# Nanobody design against a bacterial OmpR/PhoB-type domain-containing protein

Target sequence: MSSPVFDPMNQTILSDGQRVQLTPKAFALLEQLRASTGQLVTKDNLLNSVWPHVCVGDAVLKNTIREIRRALQDDPRQPRFIETVHRRGLSLGQ

Starting nanobody, numbered sequentially like the target: QVQLVESGGGLVQPGGSLRLSCAASGSLSGFFSVGWYRQAPGEQRESVASMINNRYPLYADSVKGRFTISRDNAKNTVALQMNSLKPEDTAVYYCHAKRYSDYSATHYWGQGTQVTVSS

Structure prediction before any mutation:
Amino acid sequence: MSSPVFDPMNQTILSDGQRVQLTPKAFALLEQLRASTGQLVTKDNLLNSVWPHVCVGDAVLKNTIREIRRALQDDPRQPRFIETVHRRGLSLGQ
Amino acid sequence: QVQLVESGGGLVQPGGSLRLSCAASGSLSGFFSVGWYRQAPGEQRESVASMINNRYPLYADSVKGRFTISRDNAKNTVALQMNSLKPEDTAVYYCHAKRYSDYSATHYWGQGTQVTVSS
Repeated sequence: MSSPVFDPMNQTILSDGQRVQLTPKAFALLEQLRASTGQLVTKDNLLNSVWPHVCVGDAVLKNTIREIRRALQDDPRQPRFIETVHRRGLSLGQ
Repeated sequence: QVQLVESGGGLVQPGGSLRLSCAASGSLSGFFSVGWYRQAPGEQRESVASMINNRYPLYADSVKGRFTISRDNAKNTVALQMNSLKPEDTAVYYCHAKRYSDYSATHYWGQGTQVTVSS
């Protein structure tokens, strides 16, 4: 198990020999979490960061996190990378 | 569209310091990230430092602790303070800005400024 390698030019993750393409918003959300590694980022901060000037709901955020978890092979029930702090926000571990 | 112009490159001895500056012709408001890439001869262009949403720095592992990115919104500039420079830091440094839409990322590049670290 090696740490993922991030390619911001192509919006891809290389993990365990597999290169996975992320949507632009998913990669943006991941970049925000990486810049705040180990710190709680509130839902509002994530929404304002990735979807500025747009009123999007919790479902959009949840779907975007699901995409990132699949790319990282991160089980939300036993998370290794993204930890959900219920009703407060998200943090990137490790 | 925004135009980015770098300055501050030059020749410096190992262990020395340089400060790069990038001036933008238009507002940097609305960009997801503003920062710096570099490219050495024969190598791929690589991210060095980015300021995410004008608040959160993100650095390449090779420069952590030595380089510091900062942004001056009033002057529409972003700067890279480079300390403890090594020959491996020799490259053309590009100012870079990125904006996301629903379907794509748009990249804006400066012309580049040469940094050379040698005895």

All structures and binding effects here are computed predictions, not measurements.

## CDR1 and CDR2

The first variant is Ser29→Tyr, at a CDR1 position with no stable contact to the target. With this mutation, binding is expected to stay level with the starting nanobody, which remains the working design. The tyrosine finds no partner either, probably because it lies too far away.

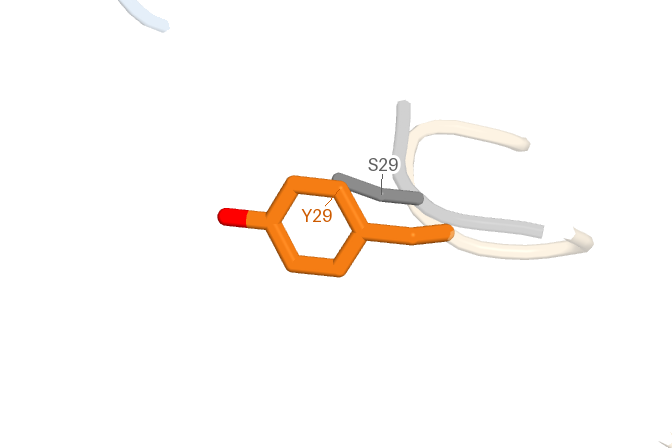
Ser29→Tyr, with the old side chain gray and the new one orange; target residues, blue in these close-ups, are too distant to appear. Here and below, any dashes link polar atoms that lie close in one sampled model; the description keeps to bonds found in a majority of the models.

Phe32→Ser/Pro57→Trp/His107→Lys changes all three CDRs. Phe32 rests against the target's Ala28 and Glu31, Pro57 grazes its Ala35, and His107 lies against its Met9. The variant is a predicted loser by a wide margin and is dropped. It cannot be placed reliably on the target. Losing two contacting rings is a plausible cause, though the mutations are not separated.

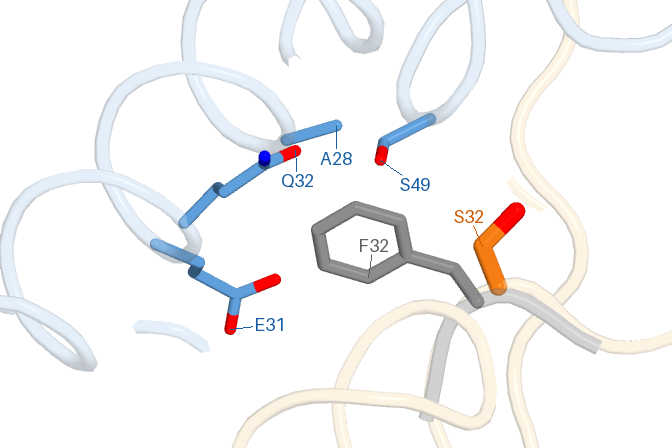
Phe32→Ser, with target residues Ala28, Glu31, Gln32 and Ser49.

In Arg55→Ser/Tyr56→Leu/Ser101→Ile, Arg55 has no lasting partner, Tyr56 leans on the target's Gln32, and Ser101 in CDR3 brushes its Pro24 and Lys25. After these mutations, the binder shows a large predicted loss in affinity. No dependable binding mode emerges. Leucine may be a poor replacement for the flat tyrosine ring, but the other changes could matter too.

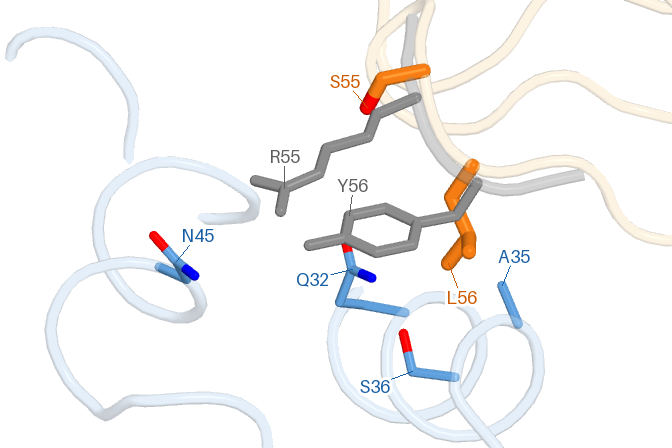
Tyr56→Leu and Arg55→Ser overlaid on the working design's pose, with target residues Gln32, Ala35, Ser36 and Asn45.

Leu58→Tyr replaces a CDR2 side chain that sits against the target's Arg34 and Ala35. Binding is expected to decrease relative to the working design, so leucine stays. The tyrosine keeps its contact with Arg34 and adds a hydrogen bond to it, but loses Ala35. The snug nonpolar fit appears to be worth more than a hydrogen bond that must compete with water.

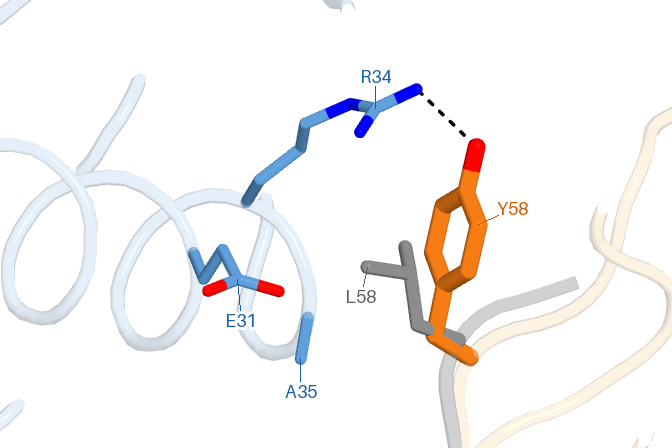
Leu58→Tyr, with target residues Glu31, Arg34 and Ala35.

Phe32→His/Leu58→Phe/Ser101→Asn alters the contacts with the target's Ala28 and Glu31 (Phe32), Arg34 and Ala35 (Leu58), and, more faintly, Pro24 and Lys25 (Ser101). The prediction makes it a heavy loser, and its position on the target is uncertain. A more polar ring at 32 and a bulkier side chain at 58 could each disturb the fit.

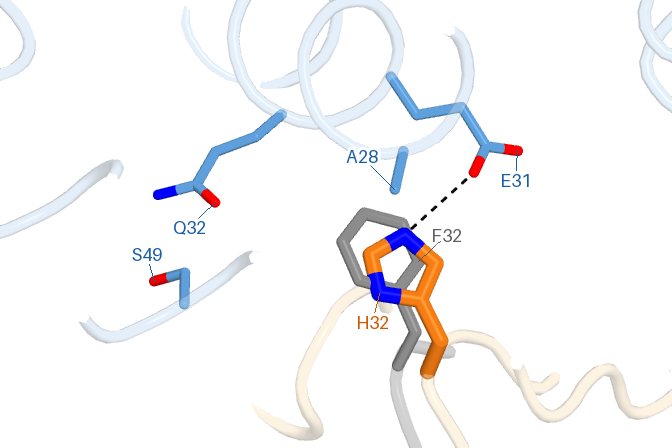
Phe32→His, with target residues Ala28, Glu31, Gln32 and Ser49.

## CDR3 and the helical face

Asp102→Glu lengthens an acidic CDR3 side chain that only skims the target's Pro24 and Lys25. The binder's predicted affinity is about on par with the working design, and the mutation is not adopted. Glutamate reaches toward the target's Lys25 and Trp51, but apparently touches them too lightly to matter.

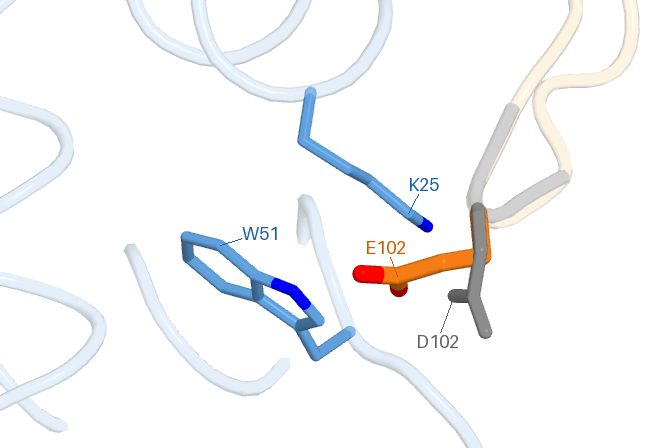
Asp102→Glu, with target residues Lys25 and Trp51.

Phe32→Tyr/Leu58→Ile/Ala105→Phe makes two conservative swaps, at the contacts with the target's Ala28 and Glu31 and with its Arg34 and Ala35. It also enlarges Ala105, which just reaches the target's Gln11. Binding is expected to fall sharply, and no reliable complex is found. An added hydroxyl, a shifted branch point or a new ring could each crowd a close-fitting surface.

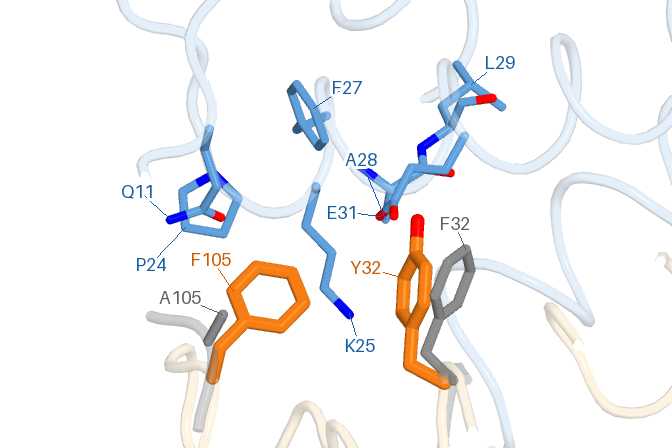
Phe32→Tyr and Ala105→Phe overlaid on the working design's pose, with target residues including Gln11, Pro24, Ala28 and Glu31.

Phe32→Ile/Leu58→Thr/Ser101→Asp again changes the binder's contacts along the target helix from Ala28 to Ala35, together with the serine beside the target's Pro24 and Lys25. This variant is predicted to lose badly, with no convincing placement. Isoleucine and threonine are smaller than the residues they replace and may leave gaps, although the aspartate cannot be ruled out.

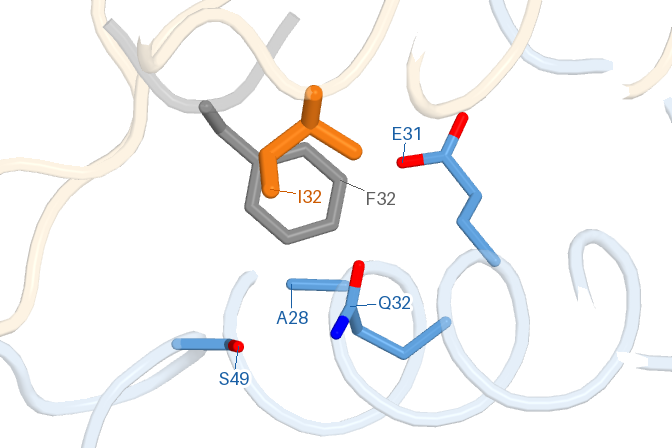
Phe32→Ile, with target residues Ala28, Glu31, Gln32 and Ser49.

Asn53→Ser/Tyr100→Ser/Ser104→Thr involves two hydrogen-bonding side chains. Asn53 bonds to the target's Gln32 and Ser49, while Tyr100 covers its Pro24 and Ala28 and bonds to its Glu31. Ser104 grazes the target's Pro24. The mutations bring a steep predicted drop in affinity and leave the binding mode unresolved. Serine is probably too short to make the same bonds, and it offers little nonpolar surface.

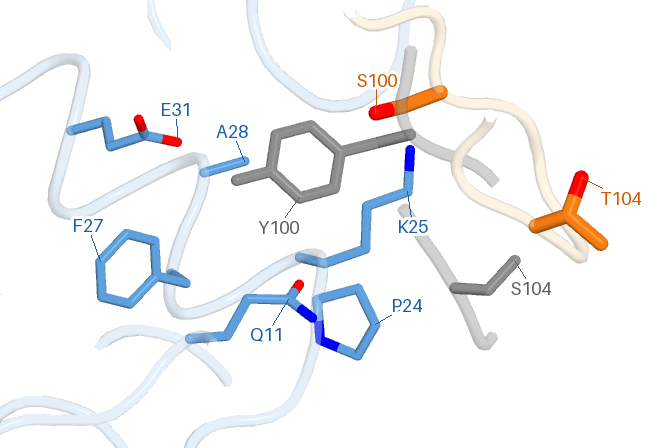
Tyr100→Ser and Ser104→Thr overlaid on the working design's pose, with target residues including Pro24, Ala28 and Glu31.

Gly30→Asp/Asp102→Glu/Tyr103→Thr combines a CDR1 position that has no stable partner with two light contacts: Asp102 at the target's Pro24 and Lys25, and Tyr103 at its Pro24. Binding is expected to increase, and this variant becomes the working design, carrying all three mutations forward.

Glu102 now lies against the target's Lys25 and hydrogen-bonds to its Trp51, whose indole NH is a natural donor for a carboxylate. Asp30 makes no stable contact, and Thr103 only brushes Pro24. Since Asp102→Glu alone is neutral, one or both companions may help by positioning the loop or by contributing separately.

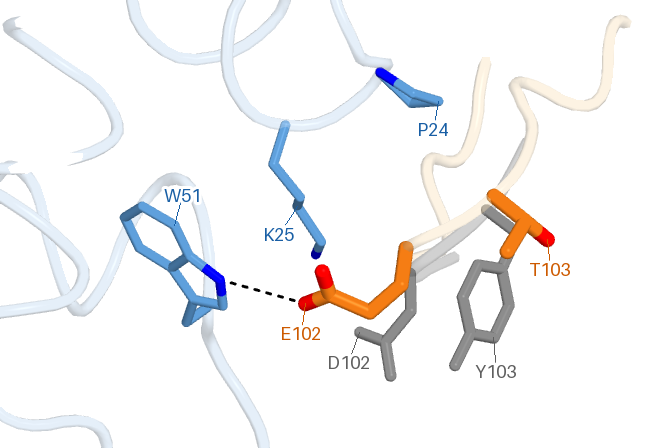
Asp102→Glu and Tyr103→Thr, with target residues Pro24, Lys25 and Trp51.

Tyr56→Val/Tyr100→Phe/Ala105→Leu comes next. In the working design, Tyr56 meets the target's Gln32 and Ala35, Tyr100 covers its Pro24 and Ala28 and bonds to Glu31, and Ala105 skims its Gln11. The variant is a predicted loser by a large margin and cannot be positioned with confidence. Phenylalanine lacks the hydroxyl for the Glu31 bond and valine is much smaller than tyrosine, so either may contribute.

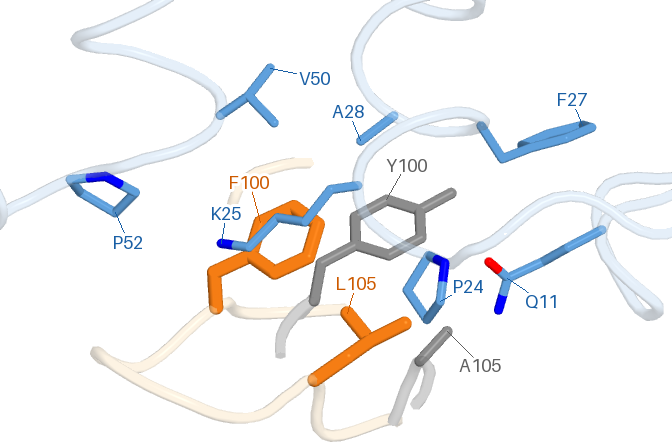
Tyr100→Phe and Ala105→Leu, with target residues including Gln11, Pro24, Phe27 and Ala28.

## The rim of the interface

Pro57→Asn changes a CDR2 residue in glancing contact with the target's Ala35. The binder shows a predicted loss in affinity, so proline is retained. Asparagine touches Ala35 just as lightly, and the binder's Tyr56 gains a contact with the target's Ser36. These contacts do not explain the loss; proline's rigidity may help hold the loop in shape.

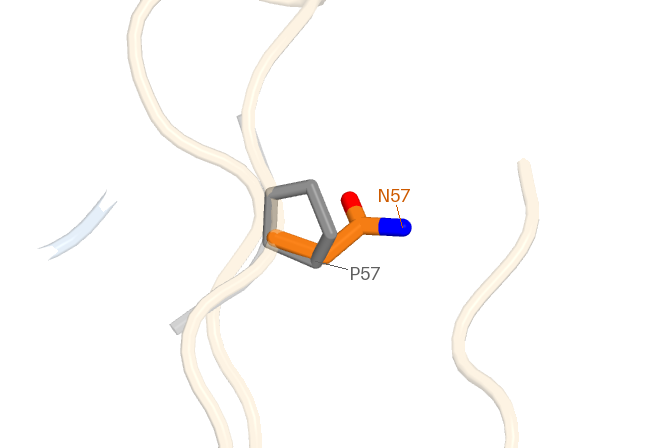
Pro57→Asn, with no target residue near enough to be drawn.

His107→Tyr replaces the CDR3 ring that rests on the target's Met9. Binding is expected to increase, and the mutation joins the working design. Tyrosine keeps the Met9 contact and adds a hydrogen bond to the backbone of the target's Pro8. Its longer reach probably lets it make that bond while the ring stays against the methionine sulfur and carbons, which suit aromatic partners.

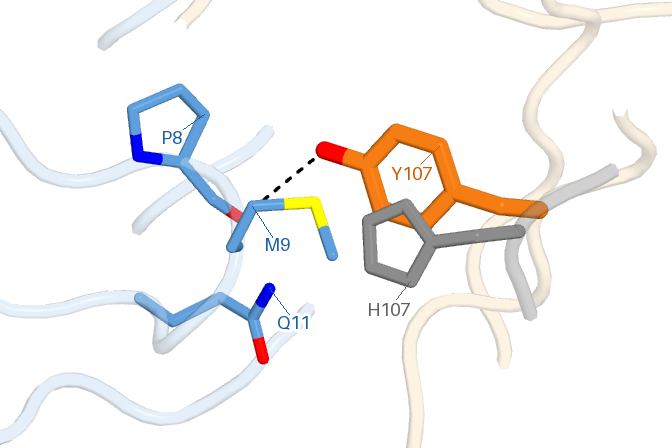
His107→Tyr, with target residues Pro8, Met9 and Gln11.

Ser104→Trp puts the largest side chain where serine only grazes the target's Pro24. The prediction marks it as a heavy loser, and it is discarded. Tryptophan makes no more than the same faint contact. The contacts leave the size of the loss unexplained, though the bulk may disturb the shape of CDR3.

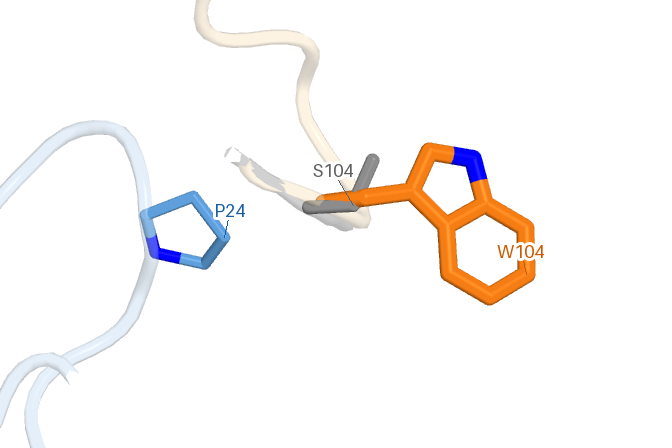
Ser104→Trp, with target residue Pro24.

## Core contacts and the CDR3 tip

Phe32→Met/Tyr56→Glu/Tyr100→Arg replaces three rings. Phe32 contacts the target's Ala28 and Glu31, Tyr56 now spans its Gln32, Ala35 and Ser36, and Tyr100 meets its Pro24, Ala28 and Glu31. Predicted affinity falls far below the working design, and no trustworthy complex emerges. Flexible side chains, two of them charged, probably cannot cover this helix as flat rings do.

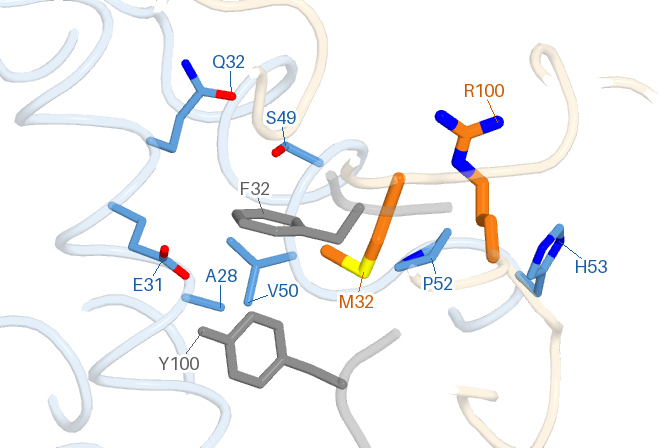
Tyr100→Arg and Phe32→Met overlaid on the working design's pose, with target residues including Ala28, Glu31, Gln32 and Ser49.

Leu58→Tyr/Ser101→Glu/Ala105→Trp enlarges three side chains. Leu58 sits on the target's Arg34 and Ala35, Ser101 brushes its Pro24 and Lys25, and Ala105 brushes its Gln11 and Pro24. Binding is expected to decrease greatly, and the placement becomes uncertain. Leu58→Tyr alone is unfavorable in the starting nanobody, and extra bulk in CDR3 may compound that cost.

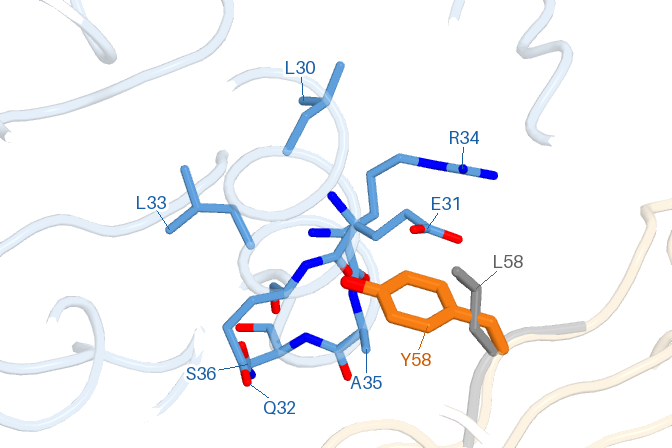
Leu58→Tyr overlaid on the working design's pose, with target residues including Glu31, Arg34 and Ala35.

Glu102→Asp restores the starting residue where glutamate lies against the target's Lys25 and bonds to its Trp51. The reversal is a predicted loser, so Glu102 stays. Aspartate loses the hydrogen bond and only skims the target's Pro24 and Lys25. The charge is unchanged, so the extra methylene appears to supply the necessary reach. That advantage depends on context, since the two acids perform alike in the starting nanobody.

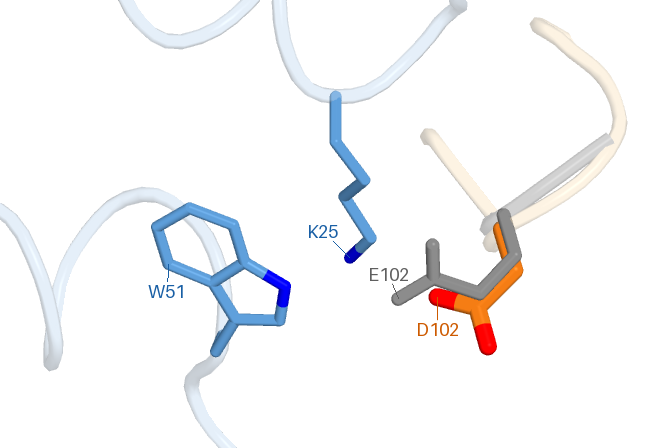
Glu102→Asp, with target residues Lys25 and Trp51.

Leu58→Phe/Tyr100→Glu/Tyr107→Phe changes the contacts with the target's Arg34 and Ala35 (Leu58), Pro24, Ala28 and Glu31 (Tyr100), and Pro8 and Met9 (Tyr107). The binder shows a large predicted loss in affinity and has no well-defined position. Both tyrosine hydroxyls are gone, and Glu100 could repel the target's Glu31, but no single mutation can be blamed.

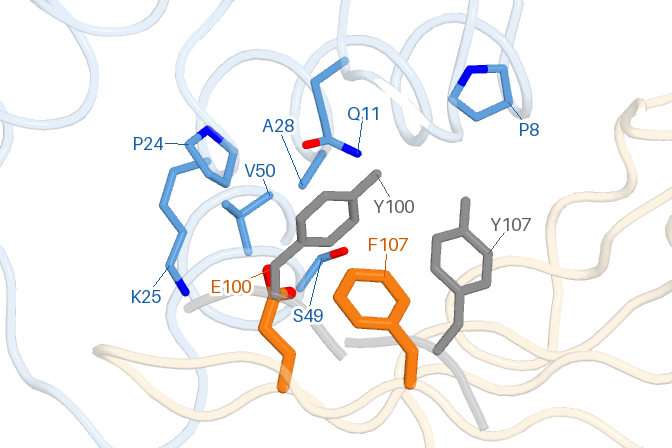
Tyr100→Glu and Tyr107→Phe overlaid on the working design's pose, with target residues including Pro8, Gln11, Pro24 and Ala28.

## The whole interface

The best design carries Gly30→Asp/Asp102→Glu/Tyr103→Thr/His107→Tyr. It is predicted to bind far better than the starting nanobody, with moderate confidence in the modelled interface.

Final sequence: QVQLVESGGGLVQPGGSLRLSCAASGSLSDFFSVGWYRQAPGEQRESVASMINNRYPLYADSVKGRFTISRDNAKNTVALQMNSLKPEDTAVYYCHAKRYSETSATYYWGQGTQVTVSS

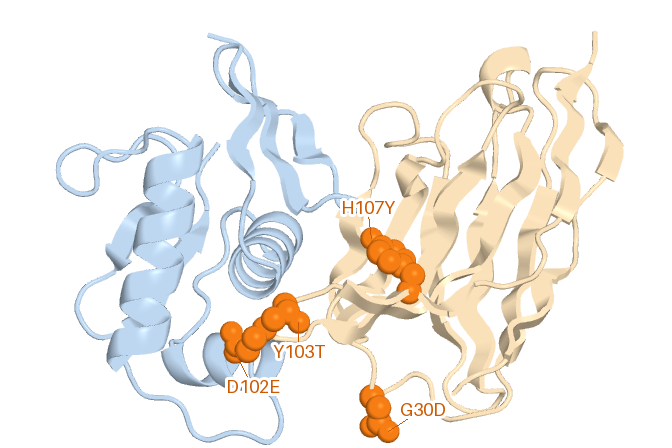
The final complex, with the target pale blue, the binder pale orange and the side chains that differ from the start as orange spheres.

The predictions favor a binder that covers the target helix from Pro24 to Ser36 with aromatic and aliphatic side chains. The binder's Phe32 and Tyr100 flank the target's Ala28, while Tyr100 hydrogen-bonds to its Glu31 and Lys98 forms a salt bridge with the same residue. In CDR2, Ile52 and Tyr56 cover the target's Gln32 and Ala35, Leu58 fits against its Arg34 and Ala35, and Asn53 rests on its Ser49. Support for Phe32, Asn53, Tyr56 and Tyr100 comes only from combined mutations, and Ile52 and Lys98 are untested.

At the edges, the predictions favor glutamate at 102, long enough to reach the target's Lys25 and Trp51, in the company of Asp30 and Thr103. They also favor tyrosine at 107, which bonds to the target's Pro8 backbone and joins the framework's Tyr37 and Trp109 around its Met9.

They argue against tyrosine at 58, asparagine in place of Pro57, tryptophan at 104, and changing several core contacts at once. A light contact does not mean that a position is free to change, and a new hydrogen bond looks most useful when the existing packing is preserved.